# Editing a minibinder against a DUF3168 domain-containing protein

The target was a DUF3168 domain-containing protein from Streptosporangiales.

Target sequence: MSISTVPAVIDELVRRTRLVLPEVQVLDGGPHRDTEPDVICIGFQIPPGAPSVEDTRTRQQLATSPDREQYEITSLASSWRGEQHDAKAVRDRVYEMIDALAAELERDQRLGGLVNRARLSTGALAQEQTSKGATATVRFVISVDAFTR

Starting binder sequence: SLEDILKLLKFIEEIVEDSGEDSEATKNFLKFLKKMKKEVEDEDDDSEKTFKKFLKKIKEAMTDFIDDLVENVENTESVEKLLFKLHIVKFSI

Co-folded model of the target and the binder:
Amino acid sequence: MSISTVPAVIDELVRRTRLVLPEVQVLDGGPHRDTEPDVICIGFQIPPGAPSVEDTRTRQQLATSPDREQYEITSLASSWRGEQHDAKAVRDRVYEMIDALAAELERDQRLGGLVNRARLSTGALAQEQTSKGATATVRFVISVDAFTR
Amino acid sequence: SLEDILKLLKFIEEIVEDSGEDSEATKNFLKFLKKMKKEVEDEDDDSEKTFKKFLKKIKEAMTDFIDDLVENVENTESVEKLLFKLHIVKFSI
């Protein structure tokens, strides 16, 4: 048994996100310098290898027992369109992407038995619209409760 | 740590250089990044207050650069992609 469920859970989340959103760029970590117009980052971190910057991949909760992990995987969904699009279009797209992943987690909250429960909740929305286009970004969290053995 | 600020500055610099954008706005922002790198390297105080001070300066400069790109640079696909990447980084820090 692994000492932590985090690596396997991140891998599984990436796999499932790609299955439900095959047209979206899904990153383990990131973002990368080469991003697609629709992107989801599972375990978001900028810059790579800099844990003291505010955005980190995972945040462990206070453990309730030594065999149990409770943690949050910090993630990001973002969309961009060129100057003929408005803020509503990109906002709707970002929440559509998040909704697809949330529906998958609701369908199988145990991730095939890897965890006791995985649950998605949304956080901050940031939008910009300029003469050069529109972007929307939503931070979201996947809360995980799992046993390590 | 202030080492993480240096990593952030390098990451932003690479995003900007990879865009191929060659306006005065871009040249001024790259000069800012180099200046900030030297200020961070010369800083002896690695406190949380100092870390947040540098991060705030970077966020403000990114906002100014984004505004400058929107207002003063001809729109191209490369400018739109650069704006998207800067938005993500700014929101993330």

All structures, and the effects of all edits, were predicted by computation rather than measured.

## Trial 1: E74→D

Relative to the starting design, E74→D gave a binder predicted to be about equivalent. Position 74 lay in the binder's loop between helices 3 and 4, where glutamate only grazed target K132. Aspartate, one carbon shorter with the same charge, did likewise, so there was probably little to gain or lose. The edit was not kept.

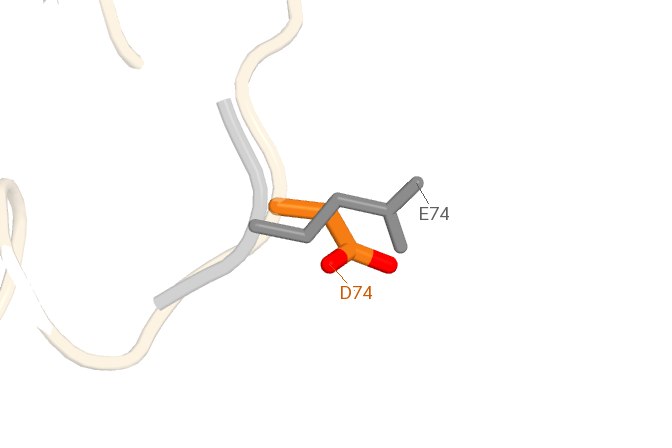
E74→D, with the old side chain gray and the new one orange; target residues, blue in close-ups, were too distant to be drawn here. Each close-up shows one of several predicted models, with close polar atoms joined by dashes; the text goes by what most predictions agree on, which may be fewer bonds.

## Trial 2: F11→Y, E21→D and M36→A

With F11→Y, E21→D and M36→A, the direction of predicted binding was upward. On binder helix 1, F11 had rested against target I46 and P48. Tyrosine lay against target F44 instead and hydrogen-bonded to the backbone of target P31. Binder positions 21, in a loop, and 36, in helix 2, had no lasting contact with the target before or after.

Elsewhere, binder K85 gained contact with target P31, while binder L8 left target P47 and binder K90 lost its salt bridge to target E128. Tyrosine's hydroxyl, which can anchor an aromatic ring to a backbone, was the likeliest source of the gain, though that edit was not tested alone. All three edits were carried forward.

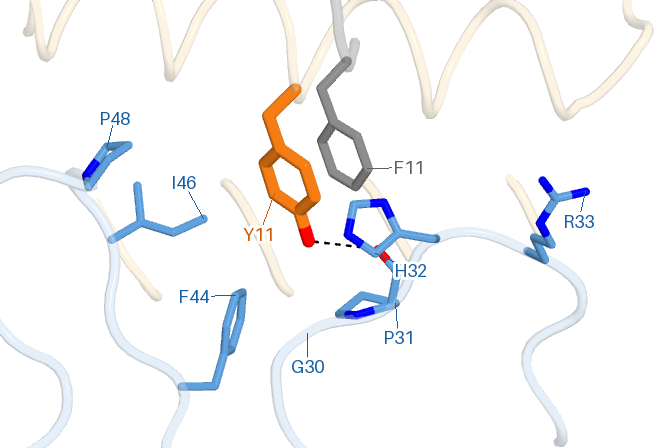
F11→Y, with target residues including P31, F44, I46 and P48.

## Trial 3: E80→L

E80→L made predicted binding weaker than in the best design so far. On binder helix 4, E80 had leaned on target W80. Leucine kept that contact and also reached target K132, while binder K85 lost its contact with target P31. A polar tip may have suited this spot, near a lysine and a tryptophan's ring NH, better than pure hydrocarbon did. The edit was dropped.

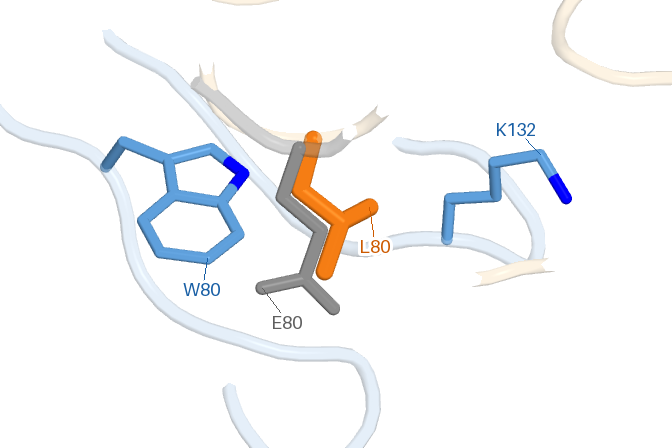
E80→L beside target W80 and K132.

## Trial 4: D18→S and S92→I

Given D18→S and S92→I, predicted binding stayed about level with the best design so far. On binder helix 1, D18 had only brushed target H32 and R33, whereas serine settled against R33. On helix 4, S92 had touched target I46, and isoleucine extended this to target P31, F44 and L76.

Those nonpolar neighbours were a natural match for isoleucine, yet the pair brought no net benefit. Binder K85 again lost target P31, which may have offset the added packing. Neither edit was kept.

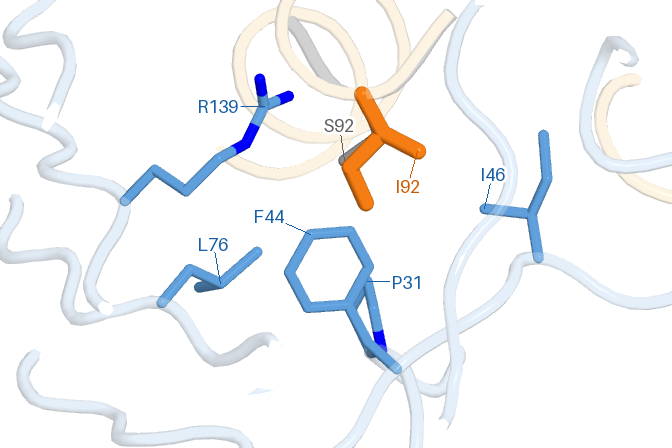
S92→I among target P31, F44, I46, L76 and R139.

## Trial 5: F84→H

Relative to the best design so far, F84→H produced a better predicted binder. On binder helix 4, F84 had spread across target T35, P37, V39, S78, S79 and W80. Histidine covered less, retaining P37, S78 and W80, but it formed a hydrogen bond to S78. Neighbouring binder L83 also came to rest on target W80.

Because the edit stood alone, the gain belonged to it. The likely reason was that a compact ring with polar nitrogens could both pack and pair with the serine, whereas phenylalanine could only pack. H84 was carried forward.

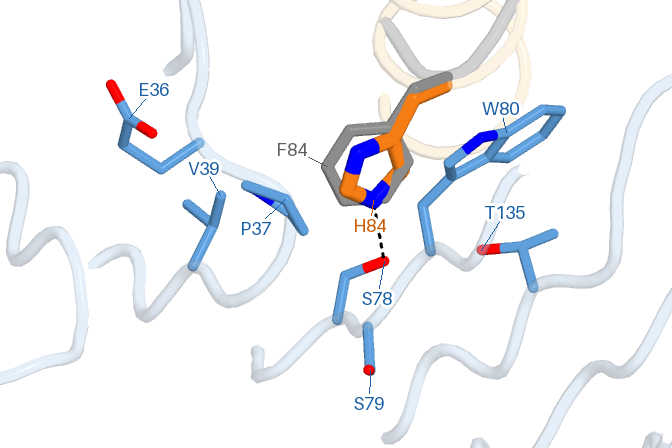
F84→H, with target residues including P37, S78 and W80.

## Trial 6: E80→Q

For E80→Q, predicted binding showed no clear movement from the best design so far. Glutamine on binder helix 4 lay against target W80 just as glutamate had. Together with the poorer result for leucine, this suggested that polarity or shape mattered more here than negative charge. E80 stayed.

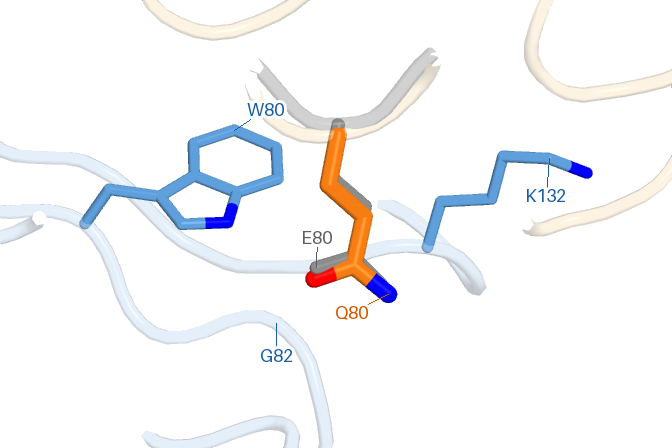
E80→Q near target W80, G82 and K132.

## Trial 7: H84→W and H87→M

H84→W and H87→M, both on binder helix 4, made modelled binding weaker than in the best design so far. Tryptophan kept the partners of H84, including the hydrogen bond to target S78. It also spread along target T35 through V39, reached S79 and hydrogen-bonded to T135. Methionine touched target E128 and T135, as H87 had.

Other contacts shifted. Binder Y11 lost target H32, binder K85 traded target P31 for a hydrogen bond to the H32 backbone, binder F91 traded target V138 for L125, and binder V89 gained target I46. The bulky tryptophan may have pushed the helix into a less favorable position, but methionine could equally have contributed. Both edits were dropped, despite the wider footprint.

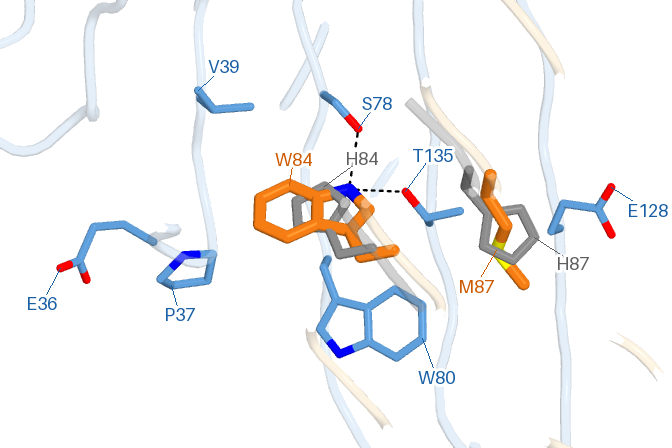
H84→W and H87→M, with target residues including P37, S78, W80, E128 and T135.

## Trial 8: V73→A

Given V73→A, computed binding held about level with the best design so far. This binder loop residue made a backbone hydrogen bond to target K132, and alanine preserved it. Since the bond did not use the valine side chain, trimming that side chain apparently cost little. The edit was not kept.

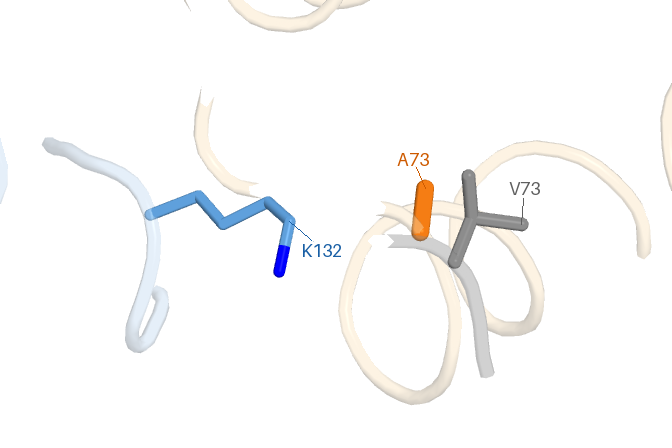
V73→A beside target K132.

## Trial 9: L83→E

Relative to the best design so far, L83→E gave a far poorer predicted binder. On binder helix 4, leucine had nestled against target W80 and K132. Glutamate replaced that packing with a salt bridge to K132. Around the same lysine, binder V70 lost its backbone hydrogen bond, binder L69 gained one, and binder V79 lost contact. Farther away, binder K85 picked up packing against target R33.

Lysine has a long hydrocarbon stem beneath its charge. Leucine probably supported that stem and the nearby tryptophan, and a salt bridge seemed a poor substitute. L83 stayed.

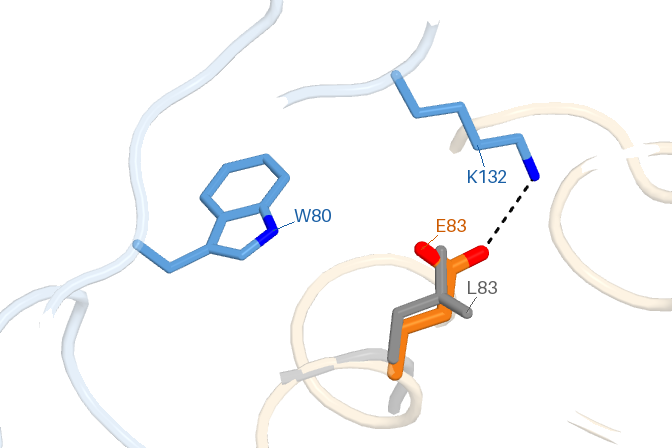
L83→E with target W80 and K132.

## Trial 10: I15→T, F91→Q and S92→Y

With I15→T, F91→Q and S92→Y, predicted binding moved downward from the best design so far. On binder helix 1, threonine lost the faint contact I15 had with target P31 and H32. On helix 4, F91 had covered target A124, A126, T137, V138 and R139, with a backbone hydrogen bond to R139. Glutamine retained only A126 and T137. Tyrosine at binder position 92 kept serine's contacts with target F44 and I46 and added R139.

Binder L8 and I93 both lost target I46, while binder K81 gained a salt bridge to target E36. Removing a flat, nonpolar ring from the target's strands was a plausible cause of the decline, although the edits could not be separated. None was kept.

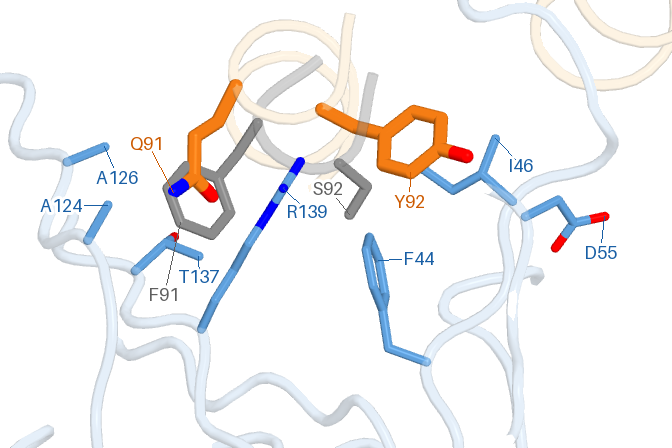
F91→Q and S92→Y, with target residues including F44, I46, A124, A126, T137 and R139.

## Trial 11: L69→K and I88→G

L69→K and I88→G made predicted binding far weaker than in the best design so far. On binder helix 3, L69 had merely skimmed target K132, whereas I88 on helix 4 had sat against target P31, L76 and S78. The edited binder could not be placed reliably on the target, so its new contacts were unknown.

Glycine removes side-chain packing and tends to destabilize helices, which made I88→G the stronger suspect. A new lysine near target K132 might also have been repelled. Both edits were dropped.

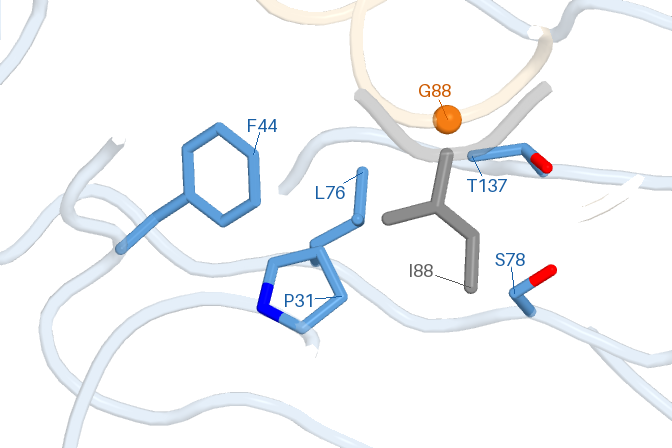
I88→G with target P31, F44, L76, S78 and T137.

## Trial 12: K7→F, Y11→Q and F91→Y

Given K7→F, Y11→Q and F91→Y, predicted binding dropped far below that of the best design so far. Binder position 7, on helix 1, made no sustained target contact in either form. On the same helix, Y11 had touched target P31, H32, F44 and I46 and hydrogen-bonded to the P31 backbone, and glutamine lost all of this. On helix 4, tyrosine kept only target A126 from the broad patch under F91.

Binder D4 gained a hydrogen bond to the backbone of target G49. Disturbing both aromatic anchors probably outweighed that, though their separate shares remained unknown. None of the edits was kept.

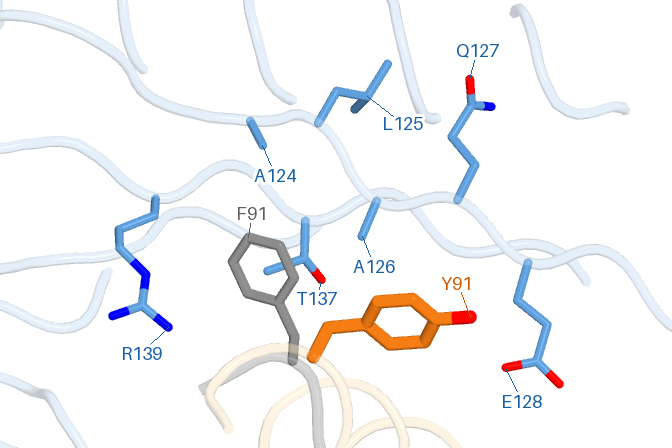
F91→Y, with target residues including A124, A126, T137 and R139.

## Trial 13: K85→I and H87→Y

Relative to the best design so far, K85→I and H87→Y yielded a better predicted binder. Both lay on binder helix 4. K85 had touched target P31 and T35 and hydrogen-bonded to the R33 backbone. Isoleucine gave up that bond but fitted against target P31, H32, R33 and T35. Tyrosine kept the contacts of H87 with target E128 and T135 and reached on to W80 and T130.

Binder E80 gained a hydrogen bond to target W80, while binder Y11 lost target H32 and binder F91 lost target V138. Fuller packing against both the target loop and the strands may have explained the gain, but neither edit could be credited alone. Both were carried forward.

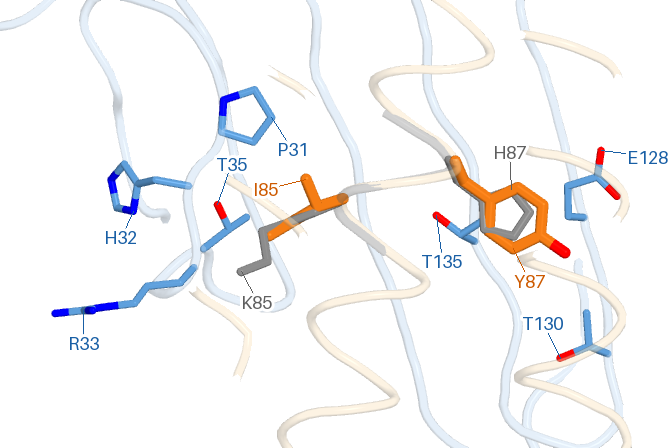
K85→I and H87→Y with target P31, H32, R33, T35, E128, T130 and T135.

## Trial 14: F51→Y

For F51→Y, computed binding moved neither clearly up nor down from the best design so far. On binder helix 3, phenylalanine had just reached target G49, and tyrosine lay against target P48. The added hydroxyl found no hydrogen bond with the target, and this peripheral contact seemed to matter little. The edit was not kept.

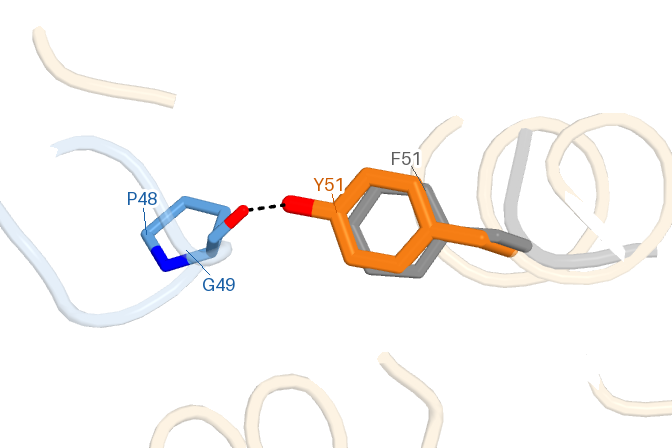
F51→Y near target P48 and G49.

## Trial 15: D4→E, L55→Y and E74→I

D4→E, L55→Y and E74→I left predicted binding much the same as in the best design so far. On binder helix 1, the longer acid shifted its contact from target G49 to P47. On helix 3, L55 had no stable target partner, and tyrosine only brushed target I46 and P47. Binder loop position 74 still just grazed target K132, and binder I85 lost target H32. The edits probably lay too near the rim of the interface to count for much, and none was kept.

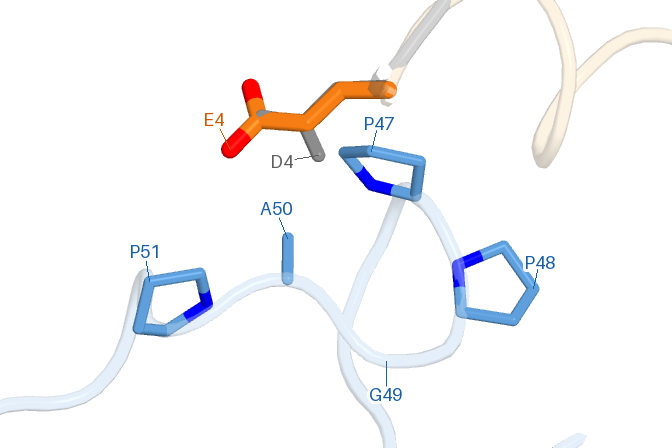
D4→E, with target residues including P47, P48 and G49.

## The final design and what the target favors

The best design overall came from trial 13. It carried F11→Y, E21→D, M36→A, F84→H, K85→I and H87→Y, and was predicted to bind far better than the start, with a confidently modelled interface.

Final binder sequence: SLEDILKLLKYIEEIVEDSGDDSEATKNFLKFLKKAKKEVEDEDDDSEKTFKKFLKKIKEAMTDFIDDLVENVENTESVEKLLHILYIVKFSI

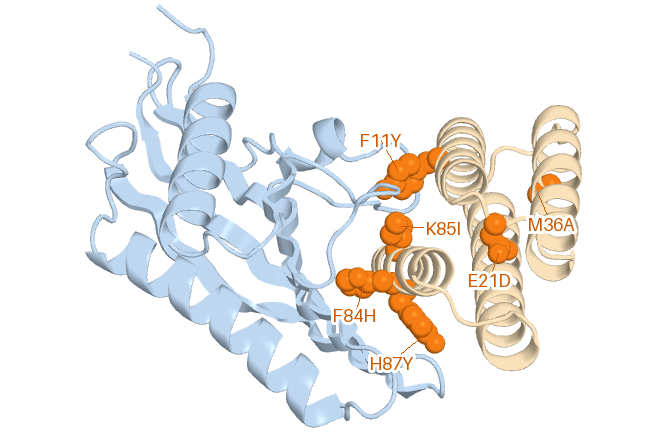
The final complex, with the target pale blue, the binder pale orange and side chains that differ from the start as orange spheres.

The predictions favored an interface carried by binder helix 4, supported by a tyrosine at position 11 that could pack on target F44 and I46 while bonding to the P31 backbone. Along helix 4, they favored a polar residue at 80, leucine at 83 against target W80 and K132, and a compact hydrogen-bonding ring at 84 facing target S78. On the less direct evidence of combined edits, they favored isoleucines at 85 and 88 near target P31, tyrosine at 87 reaching target W80 and T130, and phenylalanine at 91 across the target's strands. Binder positions 70 and 73 held target K132 through backbone hydrogen bonds, while the edits tried at 4, 51, 55, 73 and 74 made little difference.

The predictions argued against leucine at binder position 80 and glutamate at 83, even with its salt bridge. They also disfavored combinations that put tryptophan at 84, put glycine at 88, or replaced Y11 or F91. New contacts alone were a poor guide, and the favored designs kept the nonpolar and aromatic anchors while refining the fit around them.